Tuning an antibody Fv against a NUMOD4 motif-containing HNH endonuclease

The starting design was a 220-residue antibody Fv that had no well-defined way of sitting on its target, a NUMOD4 motif-containing HNH endonuclease from the Bacillus cereus group. All structures and outcomes here are predictions from a structural model, plausible but untested by experiment.

Target sequence: MKEQWREIAGFEGYYVSDLGNVKGRRGTILKQQLNDATGYYHVNIRKDGKPRTNTIHRLVAEAFLPEIEGKPQVNHKDGDKTNNNIENLEWVSASENRKHAYANGLIRNIEERSIKAGIGARNNLGKKVILTHKDGRVLTFDSIRQAADEMNLDRRTLMRVAQKKKNYNSIKGYKVELV

Starting design: VH: DVQLQESGPSLVKPSQTLSLTCSVTGDSVASGMWSWIRKFPGNRLEYMGYVFGDGDKFYNPSLKSRISITRDTSKNQYYLDLNSVTTEDTATYYCANGGLRYWGQGTLVTVSA VL: DIVLTQSPATLSVTPGNSVSLSCRASQSINKYLHWYQQKSHESPRLLIKYATTLESGIPSRFSGSGSGTDFTLSINSVETEDFGMYFCQQSYSNNYTFGGGTKLEIK

In silico complex, binder last:
């Protein structure tokens, strides 16, 4: 089966393939770099003369997969972040991505994942809320406000637990995660 | 700026090989991606294939047994060879860059006895 | 092959009026759809790339919309220099294909 190449929108002369290769303006395959912190491969490609870092899995998904409203993230189906073949990639929601990682044992601790997902301080407003009780119960709400109202919990305390503030590890036996 | 110009015969007899040259200025054929396209009578456009700077090639499956796209970096030219032509290969032939932003002026090739 | 179906085949318009030209793909091609104008005895001229991005030097009366399978080229207030052939082209596959064209002519 012949490798399919598509020009990367917004990056004239750069091409990405359905196998996860990138060709630069010289028509040769670019060396990819691994980000050790995330485990994702990326390339630096130029737009308007300025280098822009682009992850391979997003380049492939944006070029080859139909966009799905409400699913802005790209998941590696086999859990191998180095496998950027189109067959291994899918658009997912943040919720779906977290559930996939949890189900596959890729995330050891919901608190650790919540810290990663909560980078940008303003990302927490309006996010869905997952409460996980130490006995295994899981409750999902559309917002911190809804969770606080429905569970009769203090909203500020709930947010502090969600944000992993010092000495705010749980609330009434629940760990809190924003998605 | 990139300029492309086709050259070659305007008349080719059936069963012969159609050979065209694209001369490129403003960019190097040793890099990038370079294409051939043809337009039949009746305004139908057909993409024929490309060559990348690393030598990687693609040919339209309808032409793959008859087509060859090659290049000469010392002359900054690339070429189309189409074997065993018939009257159905009569068309205006264009060379273009990989994004199909820069086109040659086109050259009409008539295939007739 | 990805088939691009353009409609109408011919569109007659009085200068100053606005028109829309349709291109439909036989499968999803995301935004890998481009629009060209070709006047008599000229090579194709890129107008719109990636469905919606106006090419540098093209008048702002041209615009593109759509994604997936249904795409539209719009010309607001057609001018006499706009008459000619219009083609859509997909770059989603290595085997690029073109639509059959729409002839824009004076009414």
């Amino acid at each position: 089966m012949k490798e399919q190449w598509r020009e990367i929108a917004g990056f004239e002369g750069y091409y990405v393939s359905d196998l996860g290769n990138v060709k630069g303006r010289r028509g040769t395959i670019l060396k990819q770099q691994l980000n050790d912190a995330t485990g994702y491969y990326h390339v630096n490609i130029r737009k308007d003369g300025k280098p822009r870092t682009n992850t391979i899995h997003r380049l492939v998904a944006e070029a080859f997969l139909p966009e799905i409203e409400g699913k802005p993230q790209v998941n590696h189906k086999d859990g191998d972040k180095t496998n950027n073949n189109i067959e291994n990639l899918e658009w997912v929601s943040a919720s779906e991505n977290r559930k996939h990682a949890y189900a596959n044992g890729l995330i050891r601790n919901i608190e650790e994942r919540s810290i990663k997902a909560g980078i940008g301080a303003r990302n927490n407003l309006g996010k869905k809320v997952i409460l996980t009780h130490k006995d295994g119960r899981v409750l999902t709400f559309d917002s911190i406000r809804q969770a606080a109202d429905e569970m009769n919990l203090d909203r500020r305390t709930l947010m502090r637990v969600a944000q992993k503030k010092k000495n705010y590890n749980s609330i009434k036996g629940y760990k809190v995660e924003l998605v | 700026d990139v300029q492309l110009q086709e050259s070659g015969p305007s008349l080719v007899k059936p069963s012969q090989t159609l050979s065209l040259t694209c001369s490129v200025t403003g960019d190097s054929v040793a890099s990038g991606m370079w294409s051939w396209i043809r337009k039949f009578p009746g305004n139908r456009l057909e993409y024929m294939g490309y060559v990348f700077g690393d030598g990687d090639k693609f040919y339209n499956p309808s032409l793959k047994s008859r087509i060859s796209i090659t290049r000469d970096t010392s002359k900054n030219q690339y070429y189309l060879d189409l074997n065993s032509v018939t009257t159905e290969d009569t068309a205006t032939y264009y060379c273009a860059n990989g994004g199909l932003r820069y086109w040659g002026q086109g050259t009409l090739v008539t295939v007739s006895a | 092959d990805i088939v691009l179906t353009q409609s109408p085949a011919t569109l007659s318009v009085t200068p100053g009026n606005s028109v829309s030209l349709s291109c439909r793909a036989s499968q999803s091609i995301n935004k890998y759809l481009h629009w060209y104008q070709q006047k008599s005895h000229e090579s194709p001229r890129l107008l719109i790339k990636y469905a919606t991005t106006l090419e540098s030097g093209i008048p702002s009366r041209f615009s593109g919309s759509g994604s997936g399978t249904d795409f539209t080229l719009s010309i607001n207030s057609v001018e006499t220099e706009d008459f000619g052939m219009y083609f859509c082209q997909q770059s989603y596959s290595n085997n690029y294909t073109f639509g059959g064209g729409t002839k824009l002519e004076i009414k």

The prefixes H: and L: mark the binder's heavy and light chains, numbered sequentially along each chain. Each round made one swap in the current lead, the best design up to that point.

The first round tried L:Tyr96→Trp in CDR-L3, and the bottom line was poorer predicted binding. The swap replaced a phenol with a larger indole, but neither version could be placed reliably on the target, so there were no contacts to explain the loss.

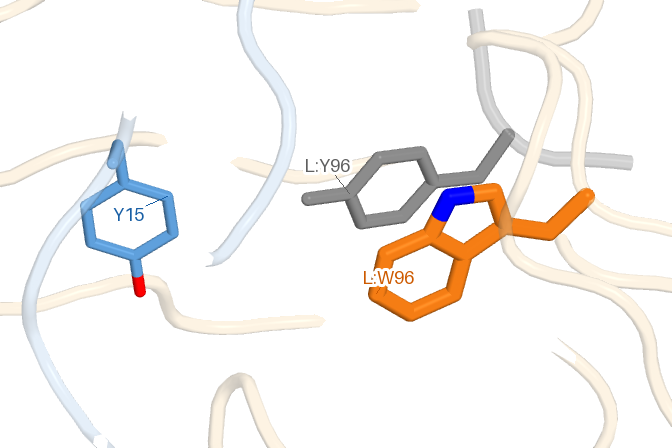
L:Tyr96→Trp near the target's Tyr15, with the old side chain gray, the new one orange and target residues blue. In every panel, a dashed line is a polar contact in that particular model; the text follows the consensus of the predictions, so the two can differ.

Next came H:Ser31→Tyr in CDR-H1, which worsened modelled binding. Exchanging a small hydroxyl side chain for an aromatic one offered more surface to bury, yet the Fv still found no definite seat, and the cause remained unclear.

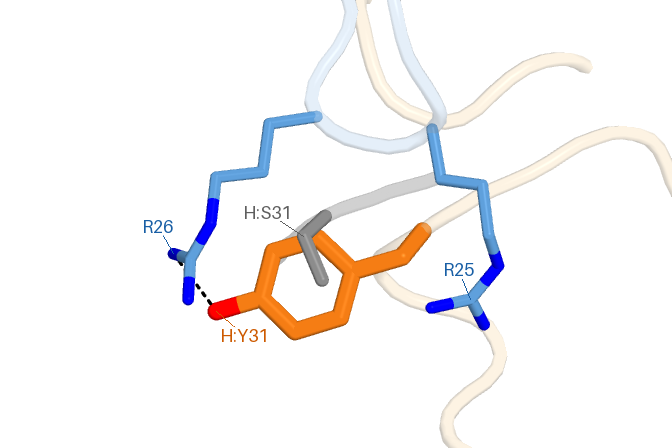
H:Ser31→Tyr with the target's Arg25 and Arg26.

Predicted binding after L:Tyr32→Glu, in CDR-L1, was weaker. A ring gave way to a negative charge, and with the complex uncertain both before and after, I could not tell which change mattered.

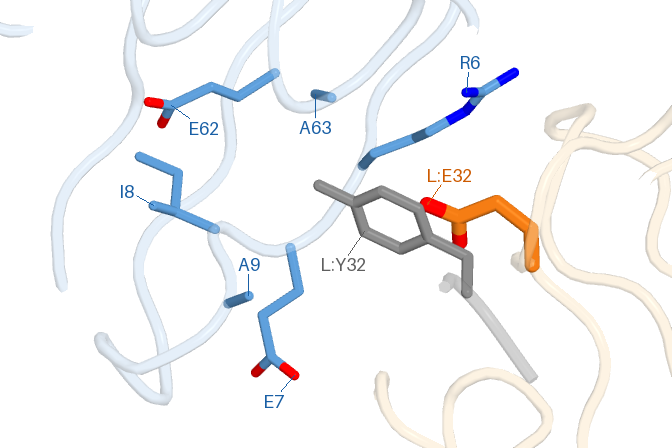
L:Tyr32→Glu with the target's Arg6 to Ala9, Glu62 and Ala63.

For H:Phe52→Trp in CDR-H2, the computed call was reduced binding. The position stayed aromatic while gaining bulk and a ring NH, but again there was no dependable interface to interpret. The starting design remained the current lead.

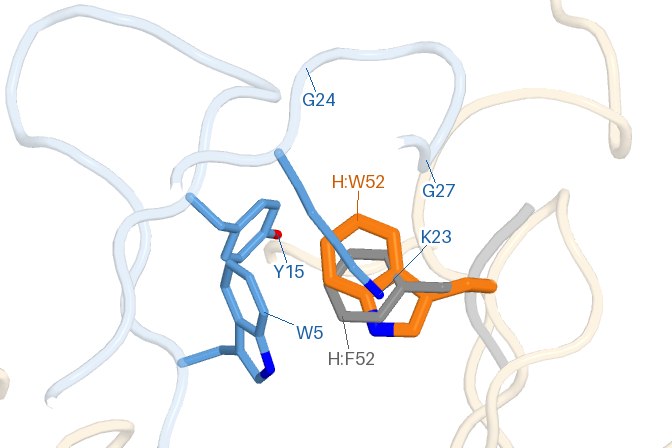
H:Phe52→Trp with the target's Trp5, Tyr15, Lys23, Gly24 and Gly27.

The H:Arg101→Tyr variant, altered in CDR-H3, was expected to bind more strongly than the current lead. The Fv now took up a definite position, with H:Tyr101 hydrogen bonding to the target's Glu7, on a strand, and resting against both that residue and Glu12 in the adjoining loop.

Arginine might seem the natural partner for two glutamates, but charge alone was apparently not enough. My reading was that a rigid ring could lie along their methylene groups while holding its hydroxyl in place for a hydrogen bond. The swap was carried forward.

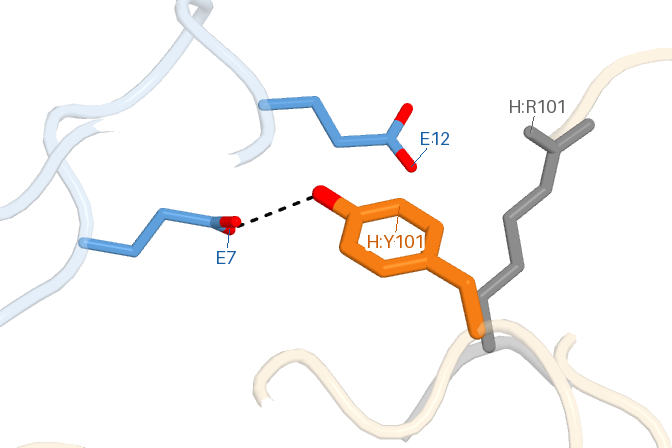
H:Arg101→Tyr with the target's Glu7 and Glu12.

The predicted effect of H:Tyr101→Ala, judged against this new lead, was a large reduction in binding. A methyl group could neither supply the hydrogen bond to the target's Glu7 nor cover much of Glu7 and Glu12, and the placement of the whole Fv became uncertain again. That suggested the tyrosine was acting as an anchor.

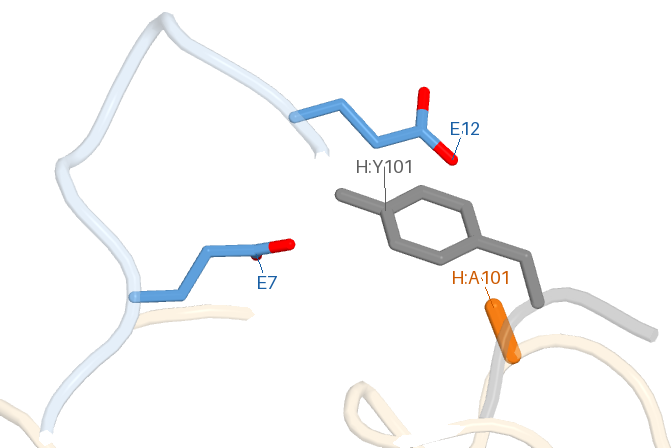
H:Tyr101→Ala with the target's Glu7 and Glu12.

The verdict on L:Asn30→Glu in CDR-L1 was much poorer predicted binding. The asparagine had only grazed the target's helical Glu62 and Ala63 and the following loop residues Leu65 and Pro66, yet the glutamate variant had no settled position. A longer, negatively charged side chain may have been repelled by the target's Glu62 and nearby backbone carbonyls. Light contact evidently did not make a position free to change.

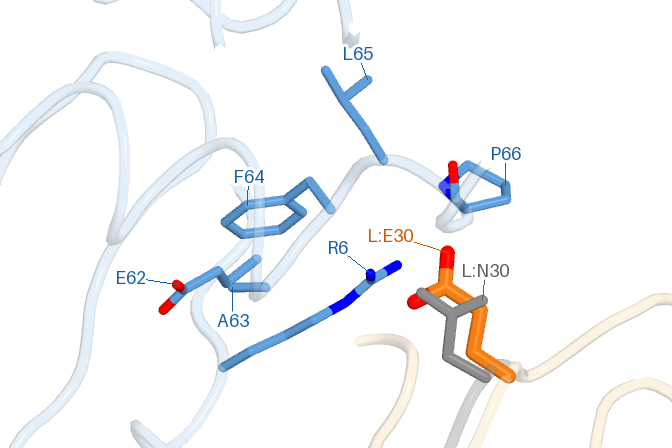
L:Asn30→Glu with the target's Arg6 and Glu62 to Pro66.

Back in CDR-H3, H:Tyr101→Leu sharply worsened modelled binding. Leucine kept some hydrophobic bulk, but it lacked the flat ring and the hydroxyl that tyrosine had offered the target's Glu7 and Glu12, and no reliable complex emerged. A purely greasy side chain seemed a poor match for this acidic patch.

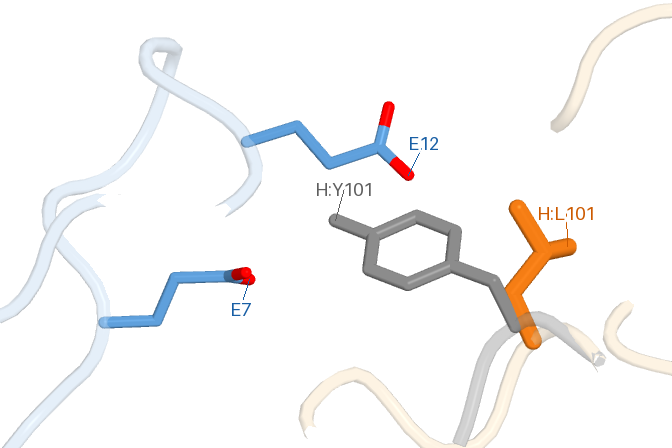
H:Tyr101→Leu with the target's Glu7 and Glu12.

Computed binding after H:Asp56→Gly, in CDR-H2, was far weaker. The aspartate had formed salt bridges with the target's Lys2, in a loop, and Lys23, on a strand. With glycine, the Fv lost its defined orientation. Removing the charge pairing was the likeliest cause, though glycine could also have loosened the binder's loop.

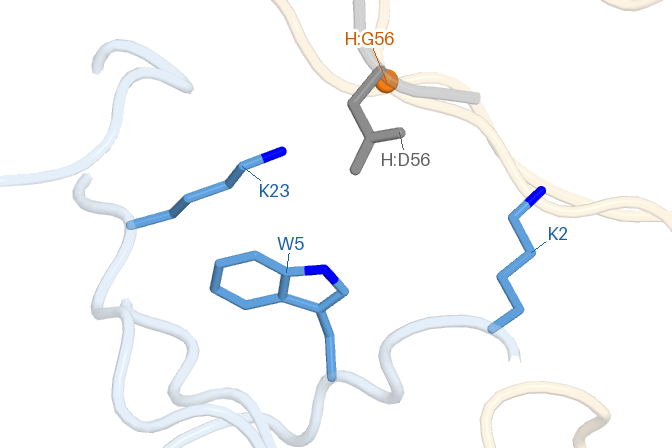
H:Asp56→Gly with the target's Lys2, Trp5 and Lys23.

When H:Tyr101→His was examined, the prediction was reduced binding. The tyrosine's contacts with the target's Glu7 and Glu12 gave way to an uncertain arrangement, although the setback was smaller than with alanine or leucine. A polar ring may have been a partial substitute, too short to reproduce the same hydrogen bond. The current lead kept its tyrosine.

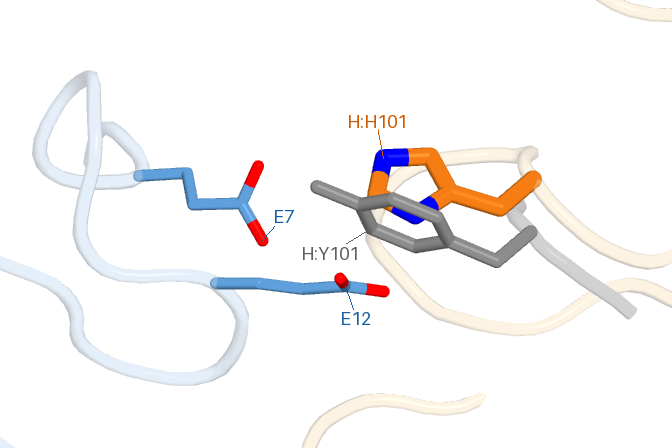
H:Tyr101→His with the target's Glu7 and Glu12.

With L:Tyr92→Phe in CDR-L3, binding was expected to be stronger than the current lead's. The tyrosine had lain against the target's Arg6 and made a backbone hydrogen bond to it. Phenylalanine kept that bond, but its ring settled against the target's Ala63, Phe64 and Pro66, where a helix runs into a loop. Shedding the hydroxyl probably suited this nonpolar patch.

The interface shifted elsewhere too. H:Asp27 gained a salt bridge with the target's Arg25, and H:Ser31 and H:Phe52 closed against the same arginine. In exchange, H:Gly32 lost a backbone-to-backbone hydrogen bond with the target's Arg26, and H:Phe52 came away from the target's Trp5 and Gly27. The gain may therefore have reflected the new seating as well as the local packing. This swap joined H:Tyr101 in the current lead.

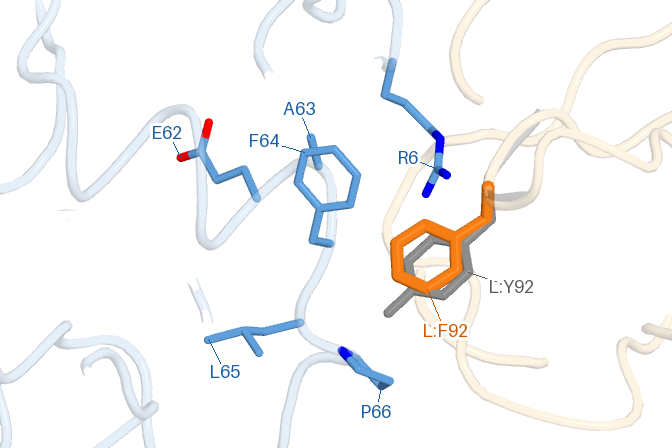
L:Tyr92→Phe with the target's Arg6 and Glu62 to Pro66, the old binder overlaid on the new pose.

Against that lead, the modelled effect of L:Asn30→Thr was a reduction in binding. By now the asparagine was hydrogen bonding to the backbone of the target's Glu62, Leu65 and Glu67 and leaning on Glu67, whereas threonine merely rested against Pro66. Its shorter, branched side chain presumably could not stand in for an amide that both donates and accepts hydrogen bonds.

Elsewhere, H:Gly32 regained its bond to the target's Arg26, H:Phe52 returned to Trp5, and H:Asp54 made a backbone-to-backbone bond with Gly27. However, H:Ser31 and H:Phe52 lost their packing against the target's Arg25, as did L:Ser28 against Pro66. The asparagine stayed.

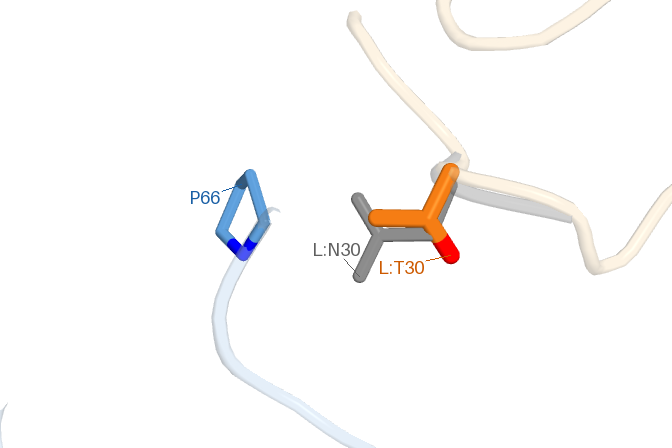
L:Asn30→Thr with the target's Pro66, the old binder overlaid on the new pose.

The bottom line on L:Ser91→Tyr in CDR-L3 was far poorer predicted binding. Serine had only brushed the target's Arg6, so there was little direct contact to lose, yet the variant could not be placed with any certainty. I suspected that the long, rigid ring did not fit among its neighbours, though the contacts did not establish this.

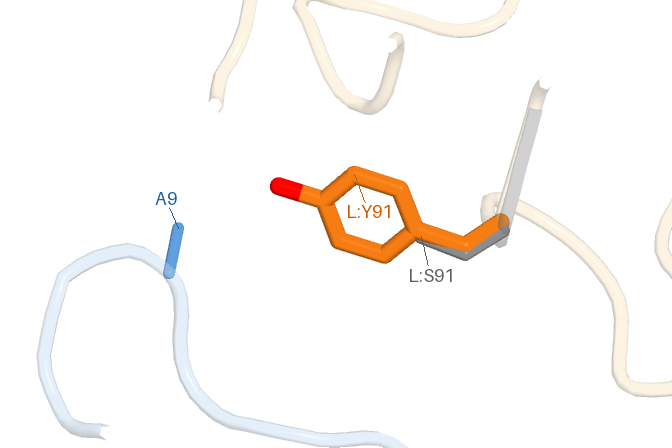
L:Ser91→Tyr with the target's Ala9, the variant overlaid on the earlier design's pose.

Then came H:Asp27→Gly in CDR-H1, which greatly worsened computed binding. It removed the carboxylate that had paired with Arg25 in a target loop, and the Fv no longer held a clear position. As at H:Asp56, the salt bridge appeared important, with added backbone flexibility a possible contributor. The current lead was unchanged.

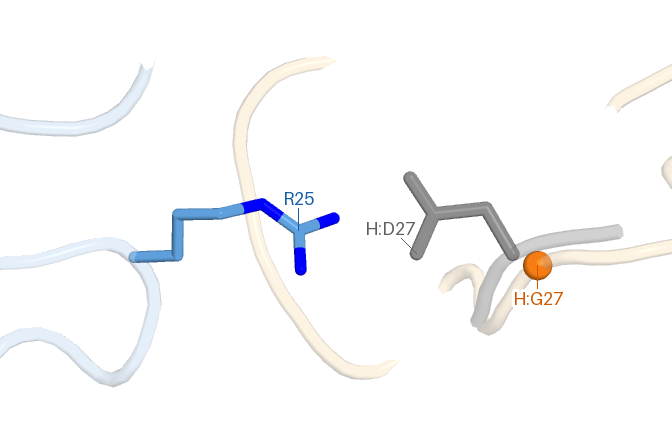
H:Asp27→Gly with the target's Arg25, the variant overlaid on the earlier design's pose.

Predicted binding after L:Ser91→Leu was stronger. Like serine, leucine made only glancing contact with the target's Arg6, and elsewhere H:Ser31 lost its packing against the target's Arg26, so the contacts did not explain the gain. Leucine may have filled space within the Fv and steadied CDR-L3 in a way that tyrosine's shape did not allow. The swap was kept.

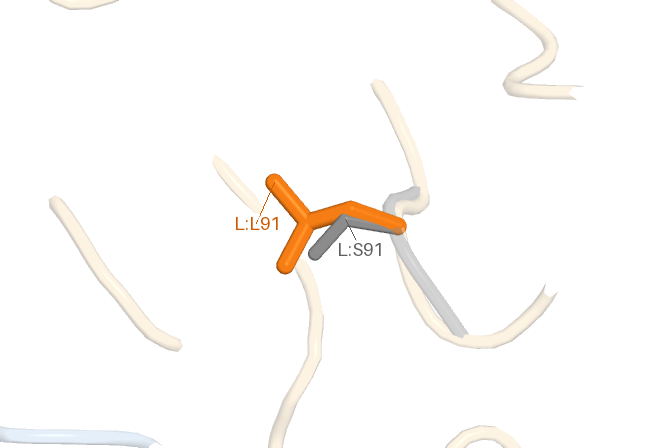
L:Ser91→Leu, with no target residue close enough to be drawn.

The best design overall combined H:Arg101→Tyr, L:Tyr92→Phe and L:Ser91→Leu. It was predicted to bind far better than the starting Fv, through a confidently modelled interface.

Final design: VH: DVQLQESGPSLVKPSQTLSLTCSVTGDSVASGMWSWIRKFPGNRLEYMGYVFGDGDKFYNPSLKSRISITRDTSKNQYYLDLNSVTTEDTATYYCANGGLYYWGQGTLVTVSA VL: DIVLTQSPATLSVTPGNSVSLSCRASQSINKYLHWYQQKSHESPRLLIKYATTLESGIPSRFSGSGSGTDFTLSINSVETEDFGMYFCQQLFSNNYTFGGGTKLEIK

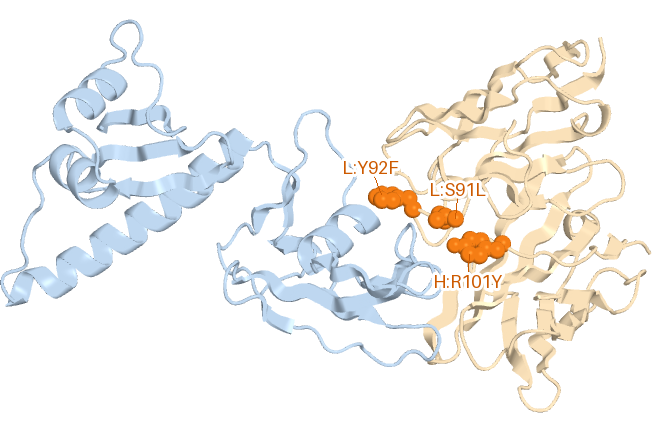
The whole final complex, with the target pale blue, the binder pale orange and the side chains that differ from the start as orange spheres.

On the heavy chain, the predictions favored acidic side chains facing the target's basic residues: in the final model H:Asp27 paired with Arg25, H:Asp54 with Lys23 and H:Asp56 with Lys2. H:Phe52 lay against the target's Tyr15, Lys23 and Arg25, while H:Ser31 and H:Gly32 held that arginine through backbone hydrogen bonds. Opposite the target's Glu7 and Glu12, H:Tyr101, with both a ring and a hydroxyl, was preferred to every alternative tried.

On the light chain, they favored a nonpolar ring, L:Phe92, against the target's Ala63 to Pro66, and a neutral amide, L:Asn30, for the neighbouring target backbone. L:Tyr32 and L:Tyr50 added hydrogen bonds and packing around the target's Glu7 and Ala9, and aliphatic L:Leu91 was preferred despite scarcely reaching the target.

The predictions argued most strongly against replacing H:Asp27 or H:Asp56 with glycine, H:Tyr101 with alanine or leucine, L:Asn30 with glutamate, or L:Ser91 with tyrosine. The swaps at L:Tyr96, H:Ser31, L:Tyr32 and H:Phe52 were also disfavored, but they were tried before the Fv had a defined seat and said less about what this surface needs.